The binder covers a largely nonpolar surface of phosphinothricin N-acetyltransferase. A helix bearing phenylalanine, methionine and leucine side chains runs through this patch, with acidic residues near one end and loops rich in proline and tyrosine alongside.

Target sequence: MKILLSPMEKGDARQIMDIFNYYIENSFAAYPEHALPDDFFDMLLILSSGYPTVAARTEDGVVTGFGLLRPYNPLPAFFKTAEITYFLKPGFTGQGIGKAILDYLLDMGKEKGINAVLANVSSLNEESIAFHLKNGFSECGRFREVGQKKGQVFDVIYFQRLL

The starting design is a helical minibinder of 93 residues: SDEIIEETIDKIVKIVENYDDMEILYEKSKKTFREFAKDSSITTRIKLLRRLHKKYEKMKKEGEGYDEKFFERFFKVVKFLVQVFWKEYIMPN

Co-folded model of the target and the binder:
Amino acid sequence: MKILLSPMEKGDARQIMDIFNYYIENSFAAYPEHALPDDFFDMLLILSSGYPTVAARTEDGVVTGFGLLRPYNPLPAFFKTAEITYFLKPGFTGQGIGKAILDYLLDMGKEKGINAVLANVSSLNEESIAFHLKNGFSECGRFREVGQKKGQVFDVIYFQRLL
Amino acid sequence: SDEIIEETIDKIVKIVENYDDMEILYEKSKKTFREFAKDSSITTRIKLLRRLHKKYEKMKKEGEGYDEKFFERFFKVVKFLVQVFWKEYIMPN
Repeated sequence: MKILLSPMEKGDARQIMDIFNYYIENSFAAYPEHALPDDFFDMLLILSSGYPTVAARTEDGVVTGFGLLRPYNPLPAFFKTAEITYFLKPGFTGQGIGKAILDYLLDMGKEKGINAVLANVSSLNEESIAFHLKNGFSECGRFREVGQKKGQVFDVIYFQRLL
Repeated sequence: SDEIIEETIDKIVKIVENYDDMEILYEKSKKTFREFAKDSSITTRIKLLRRLHKKYEKMKKEGEGYDEKFFERFFKVVKFLVQVFWKEYIMPN
């Protein structure tokens, strides 16, 4: 199966929001407890304006994952620091798509002058923790017991990769 | 709710008209957004942010006597408020 990577487009809204809402409702990988409306997709595009985005699509147009960089802080002192957000369609994990999305975003981020990328990960998301450590991120901060979802308390862990 | 959304958008536009300093713009627009958000649902907050962005696009296309620096500041405020919403509801630190 061939996976093609290119920027997120408005035509991706339904499929991307279906992926995001899956993790919102069924995991600790995203923090809201309830699904967001499909038109929230416009906010993803606004948030990532001027930063790389990507959708990973099959040749027949199935979105298997998406990702974006977004500002860490709007003040000029922080222009070259970004945060990363990405998710895979359920059933498409463990096939190298996550690494492909990550590599795409980091390469494009470097070309745009980004020096540092931060990832925000719940302590209950063991797969994401392992993924980031395997892919060149290091833990740079841990906010103990600051999150709660579905009656479970969790830490927020920041991972960092310098470009 | 629609009347309050439009009133809030008008307040934000007025803030961008009256100040050049981005730190002041960020602080005042965040305060205005948070006052709106006290009694509004997540869906209503998203609706405000989408309409605010559409207001920016309409004003920029029509060119209603504002310079390009006004529109640069206005878009930065729109992005900032989306980031505030994201941090406070979607991915808090």

All structures and binding outcomes described here are computer predictions, with no measurement behind them. Each round edits the best design so far, called the baseline, and is judged against it.

## Round 1: Glu23→Arg

The edit Glu23→Arg, in the binder's second helix, leaves predicted binding essentially unchanged. The glutamate rests against Leu75 in a target loop, whereas the arginine finds no lasting partner. Elsewhere, the binder's Gln83 loses its hydrogen bonds to the backbone of the target's Pro71 and Tyr72. Since a charge reversal and these losses pass without penalty, Glu23 seems to contribute little. The starting design remains the baseline.

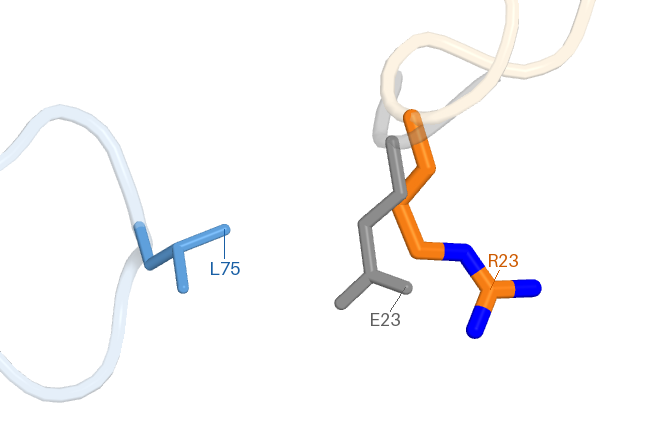
Glu23→Arg beside the target's Leu75, with the old side chain in gray, the new one in orange and target residues in blue. These views use one predicted model apiece and draw its polar contacts as dashes; some don't hold up in repeat predictions, and the text doesn't count them.

## Round 2: Leu49→Tyr

Leu49→Tyr, in the binder's third helix, is predicted to impair binding. Both side chains lie against the target's Met43, so the contacts alone do not explain the difference. A rigid ring with a polar hydroxyl may fit this spot less comfortably than leucine does. Leu49 is retained.

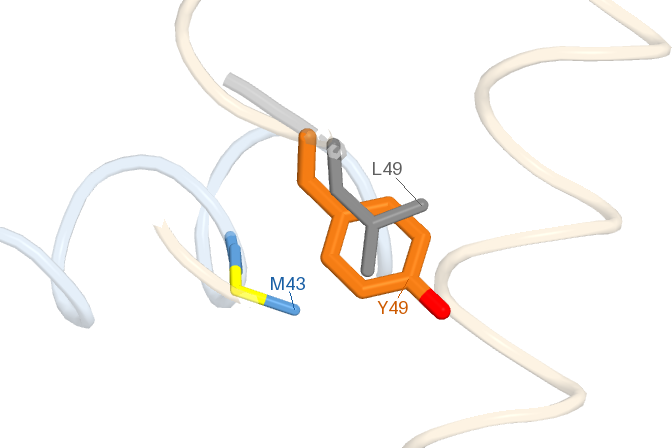
Leu49→Tyr with the target's Met43.

## Round 3: Ile90→Val

With Ile90→Val, in the binder's C-terminal tail, the calculation shows no real preference. Isoleucine reaches a nonpolar cluster formed by the target's Phe20, Pro32, Leu36 and Phe40. Valine, shorter by one carbon, keeps Phe20 and Pro32 but falls short of Leu36 and Phe40. Partial coverage of the cluster apparently suffices, though it offers no advantage, and the baseline stands.

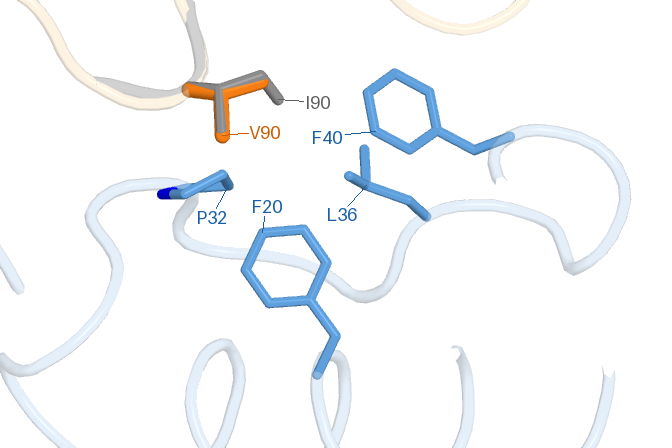
Ile90→Val among the target's Phe20, Pro32, Leu36 and Phe40.

## Round 4: Ile90→Leu

Ile90→Leu gives a predicted binder about as good as the baseline. Moving the branch along the side chain preserves contact with the target's Pro32, Leu36 and Phe40 and gives up Phe20. Together with the valine result, this suggests that the site accepts aliphatic side chains without demanding an exact shape. Isoleucine stays.

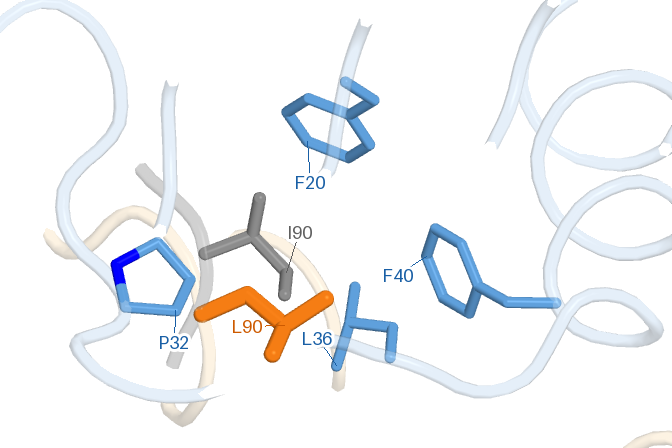
Ile90→Leu with the target's Phe20, Pro32, Leu36 and Phe40.

## Round 5: Val82→Leu

In the binder's fourth helix, Val82→Leu is expected to reduce affinity. Valine nestles among Met43, Ile46 and Leu47 on the target helix. Leucine still meets Met43 and Ile46 but loses Leu47, and a new contact between the binder's Phe75 and the target's Ile46 does not compensate. Both residues are hydrophobic, so the likely issue is shape: the longer side chain may not seat properly where the helices approach closely. The edit is dropped.

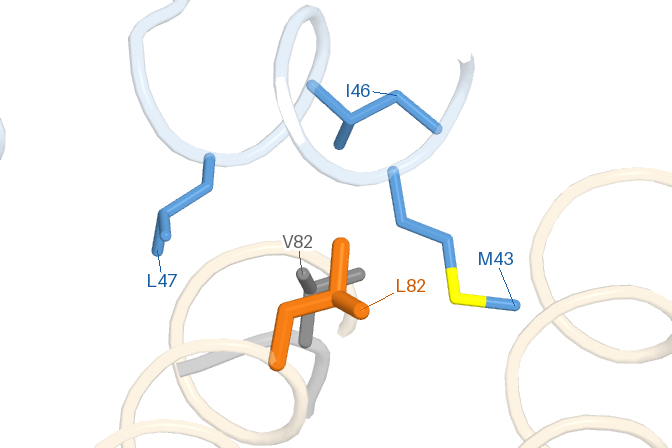
Val82→Leu against the target's Met43, Ile46 and Leu47.

## Round 6: Leu49→Asn, Trp86→Phe and Ile90→Leu

Together, Leu49→Asn, Trp86→Phe and Ile90→Leu are predicted to destabilize the complex. Trp86, in the binder's fourth helix, spans the target's Phe20, Phe40, Leu44, Leu47, Arg70 and Thr85. The smaller phenylalanine ring no longer reaches Phe20 or Thr85. Asn49 still touches the target's Met43, but offers a polar amide to a nonpolar partner, and Leu90 again lets go of Phe20.

Ile90→Leu was neutral alone, so suspicion falls on an underfilled pocket at position 86, the polarity at position 49, or the combination. This round cannot separate them, and none of the edits is kept.

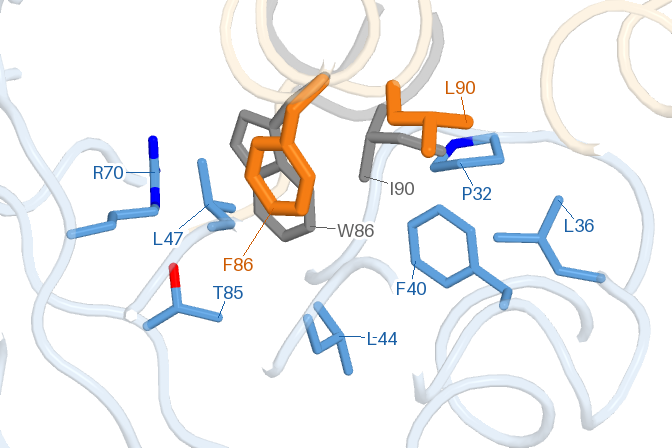
Trp86→Phe and Ile90→Leu with the target's Pro32, Leu36, Phe40, Leu44, Leu47, Arg70 and Thr85.

## Round 7: Gln83→Trp

Gln83→Trp, in the binder's fourth helix, is predicted to improve binding. Glutamine touches the target's Leu47 and hydrogen-bonds to the backbone of Pro71 and Tyr72. Tryptophan keeps the Leu47 contact and the bond to Pro71, and also lies along the target's Pro71, Tyr72, Asn73 and Pro74.

An indole suits such a site because it combines a broad nonpolar face with a hydrogen-bond donor. The added packing presumably outweighs the losses: neither position 83 nor the binder's Lys87 now bonds to the Tyr72 backbone, and the binder's Tyr26 parts from Pro74. The design with Trp83 becomes the baseline.

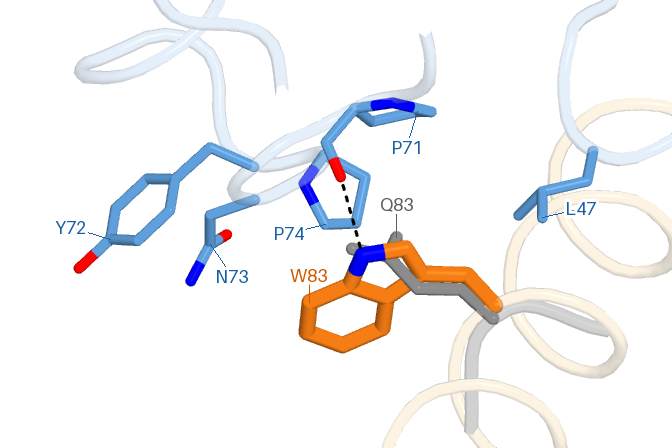
Gln83→Trp with the target's Leu47, Pro71, Tyr72, Asn73 and Pro74.

## Round 8: Lys79→Arg

Lys79→Arg, one helical turn from the binder's Trp83, has little effect on expected affinity. In this baseline the lysine only grazes the target's Ile46 and Ser49. Arginine keeps the positive charge, settles against the target's Ile46 and Leu47, and hydrogen-bonds to the Ser49 backbone. These extra contacts bring no clear predicted benefit, perhaps because ordering a long, flexible side chain has its own cost. The baseline keeps lysine.

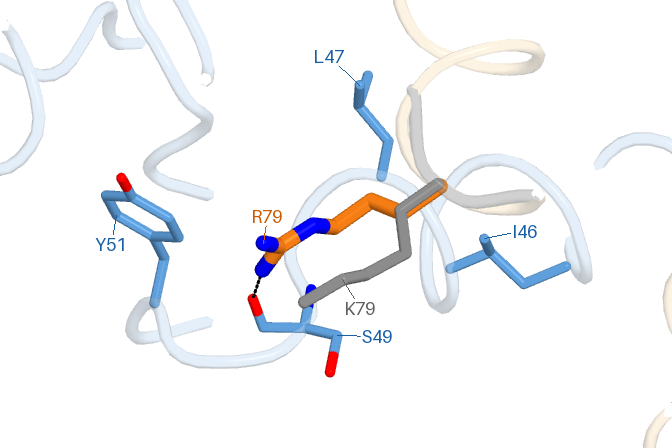
Lys79→Arg near the target's Ile46, Leu47, Ser49 and Tyr51.

## Round 9: Leu49→Ile, Arg50→Lys and Ile90→Trp

The combination of Leu49→Ile, Arg50→Lys and Ile90→Trp is disfavored by the calculation. Ile49 maintains the contact with the target's Met43. Next to it in the third helix, Arg50 forms salt bridges with the target's Asp39 and Asp42 and leans on Met43, whereas lysine engages only Asp39. In the tail, Trp90 keeps the target's Phe20 and Pro32 and adds Ala30, but abandons Leu36 and Phe40.

Neighboring contacts shift too. The binder's Met91 leaves the target's Tyr31, its Pro92 meets the target's Val146, and its Ile46 picks up Met43. The bulky indole may be displacing the tail, but any of the edits could contribute to the result. All are discarded.

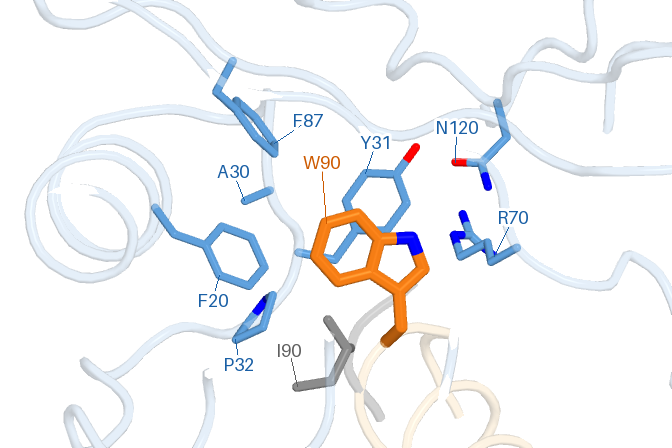
Ile90→Trp with the target's Phe20, Ala30, Tyr31, Pro32, Arg70, Phe87 and Asn120.

## Round 10: Arg50→Ile

Arg50→Ile is neither favored nor disfavored by the calculation. Isoleucine cannot form arginine's salt bridges with the target's Asp39 and Asp42, yet it still makes close contact with Asp39 and Met43. The charge pairing therefore looks dispensable, as is often true where water competes for charged groups. Alternatively, nonpolar packing may make up for its loss. Arg50 remains in the baseline.

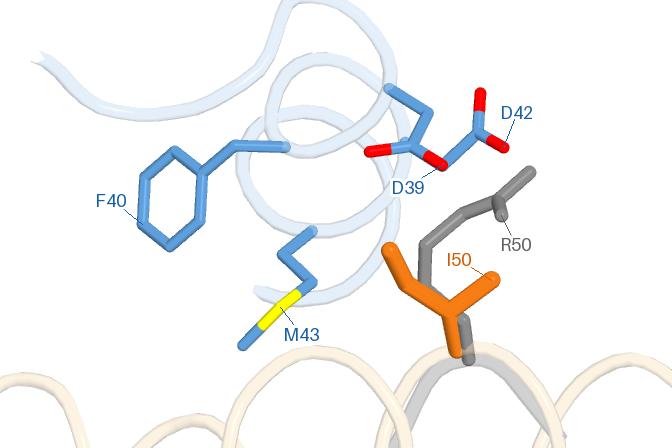
Arg50→Ile beside the target's Asp39, Phe40, Asp42 and Met43.

## Round 11: Val78→Phe

Val78→Phe, in the binder's fourth helix, yields a poorer predicted binder. Valine just brushes the target's Ile46, while phenylalanine presses on both Met43 and Ile46. As it does so, the binder's Arg50 loses the target's Met43, its His53 loses the target's Ile46, and its Phe75 loses the target's Ser49. The ring seems to crowd a surface that its neighbors already cover, so Val78 is retained.

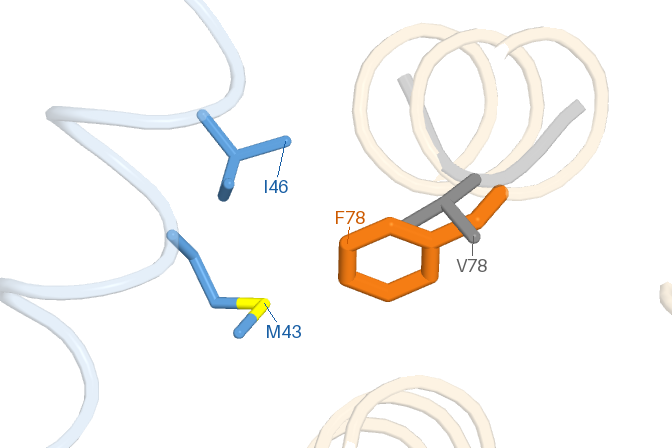
Val78→Phe against the target's Met43 and Ile46.

## Round 12: Phe85→Met

Predicted binding holds steady with Phe85→Met, also in the fourth helix. The binder's phenylalanine touches the target's Phe40, but methionine makes no persistent contact with the target. In the tail, the binder's Met91 gains a contact with the target's Ala30. The aromatic pairing may be expendable because the binder's Ile46, Trp86 and Ile90 also cover Phe40. The baseline is unchanged.

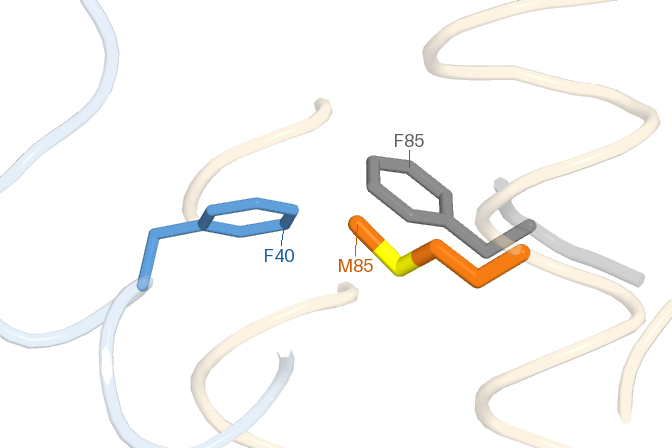
Phe85→Met near the target's Phe40.

## Round 13: Val82→Gly

Val82→Gly is predicted to destabilize the complex severely. Valine's snug fit among the target's Met43, Ile46 and Leu47 gives way to glancing contact with Met43 and Leu47. The binder's Arg50 also slips from Met43, and small gains elsewhere, including a hydrogen bond from the binder's Trp83 to the target's Tyr72 backbone, do not make up the deficit.

Glycine probably leaves a cavity, and it also tends to weaken helices. Since the larger leucine was disfavored as well, this position appears to need a side chain close to valine in size. Val82 stays.

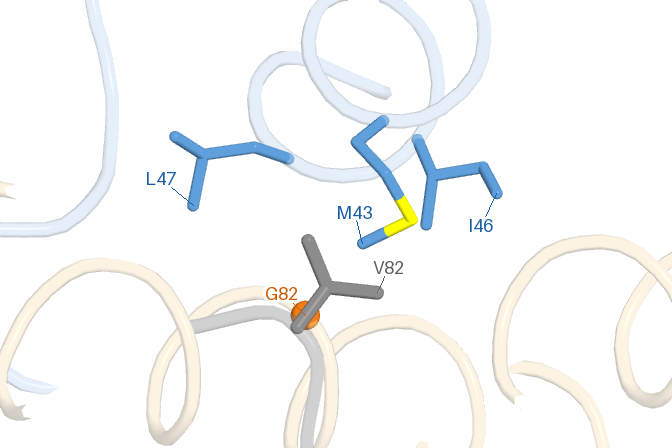
Val82→Gly with the target's Met43, Ile46 and Leu47.

## Round 14: Trp83→Gly

The edit Trp83→Gly is expected to reduce affinity. Removing the indole erases the packing along the target's Pro71 to Pro74 and the hydrogen bond to Pro71, leaving only a faint contact with Leu47. Other binder residues step in: Tyr26 returns to Pro74, Lys79 meets Pro71, and Lys87 again bonds to the Tyr72 backbone. They do not restore the predicted binding, which supports the view that the indole itself matters. Trp83 is kept.

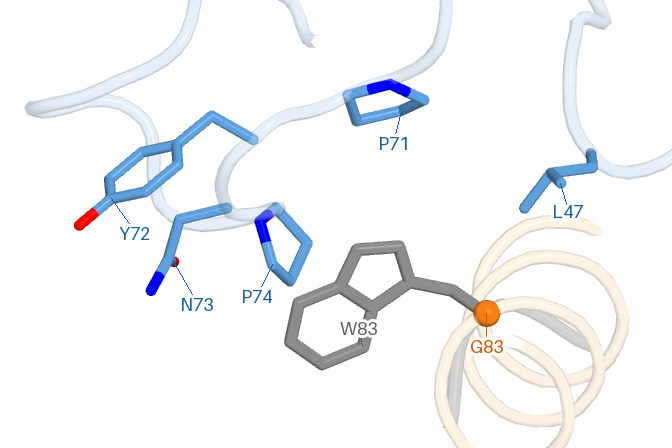
Trp83→Gly with the target's Leu47, Pro71, Tyr72, Asn73 and Pro74.

## Round 15: Met22→Leu, Lys79→Arg and Met91→Glu

Made together, Met22→Leu, Lys79→Arg and Met91→Glu are expected to enhance affinity. In the binder's second helix, Met22 has no regular partner, whereas leucine makes a nonpolar contact with the target's Pro76. Nearby, the binder's Tyr26 regains Pro74. Arg79 again turns lysine's marginal contacts into packing against the target's Ile46 and Leu47 and a hydrogen bond to the Ser49 backbone. In the tail, Glu91 keeps methionine's contact with the target's Tyr31 but loses Asn120.

Fuller coverage of the proline-rich loop is a plausible source of the gain, while the contacts reveal no advantage for the glutamate. Lys79→Arg was neutral alone, so the other edits or their interplay are probably needed, but none can be credited individually. All are carried forward.

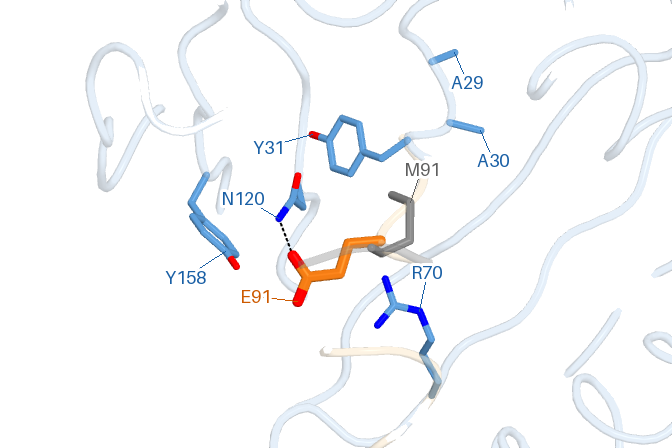
Met91→Glu with the target's Ala29, Ala30, Tyr31, Arg70, Asn120 and Tyr158.

## The final design

The best design overall carries Met22→Leu, Lys79→Arg, Gln83→Trp and Met91→Glu. It is a far better predicted binder than the starting design, and its interface is modelled with confidence.

Final sequence: SDEIIEETIDKIVKIVENYDDLEILYEKSKKTFREFAKDSSITTRIKLLRRLHKKYEKMKKEGEGYDEKFFERFFKVVRFLVWVFWKEYIEPN

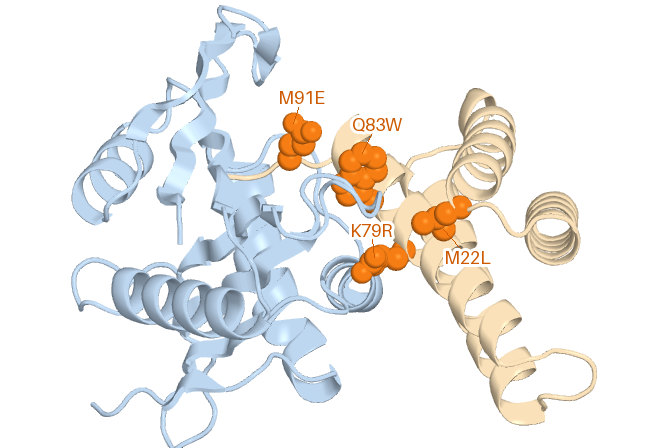
The whole final complex, with the target in pale blue, the binder in pale orange and the side chains that differ from the start as orange spheres.

## What the target wants

The predictions favor a well-fitted hydrophobic core supplied by the binder's fourth helix. Position 82 does best with compact valine against the target's Met43, Ile46 and Leu47. Position 83 favors tryptophan, which covers the target's Pro71 to Pro74 and hydrogen-bonds to that backbone. Trp86 reaches the pocket lined by the target's Phe20, Phe40, Leu44 and Leu47 and is worth preserving, although it was never edited alone.

Around this core, the calculation favors keeping leucine at binder position 49 and accepts isoleucine, valine or leucine at 90. Leu22, Arg79 and Glu91 are supported as a set. Binder positions 23, 50 and 85 tolerate at least some change, and the salt bridges from Arg50 appear optional.

The edits to avoid, according to the predictions, are glycine at binder positions 82 or 83, leucine at 82, and the aromatic rings tried at 49 and 78. Added bulk is favored where it covers more of the target's proline-rich loop, and disfavored where the binder already fits closely against the target helix.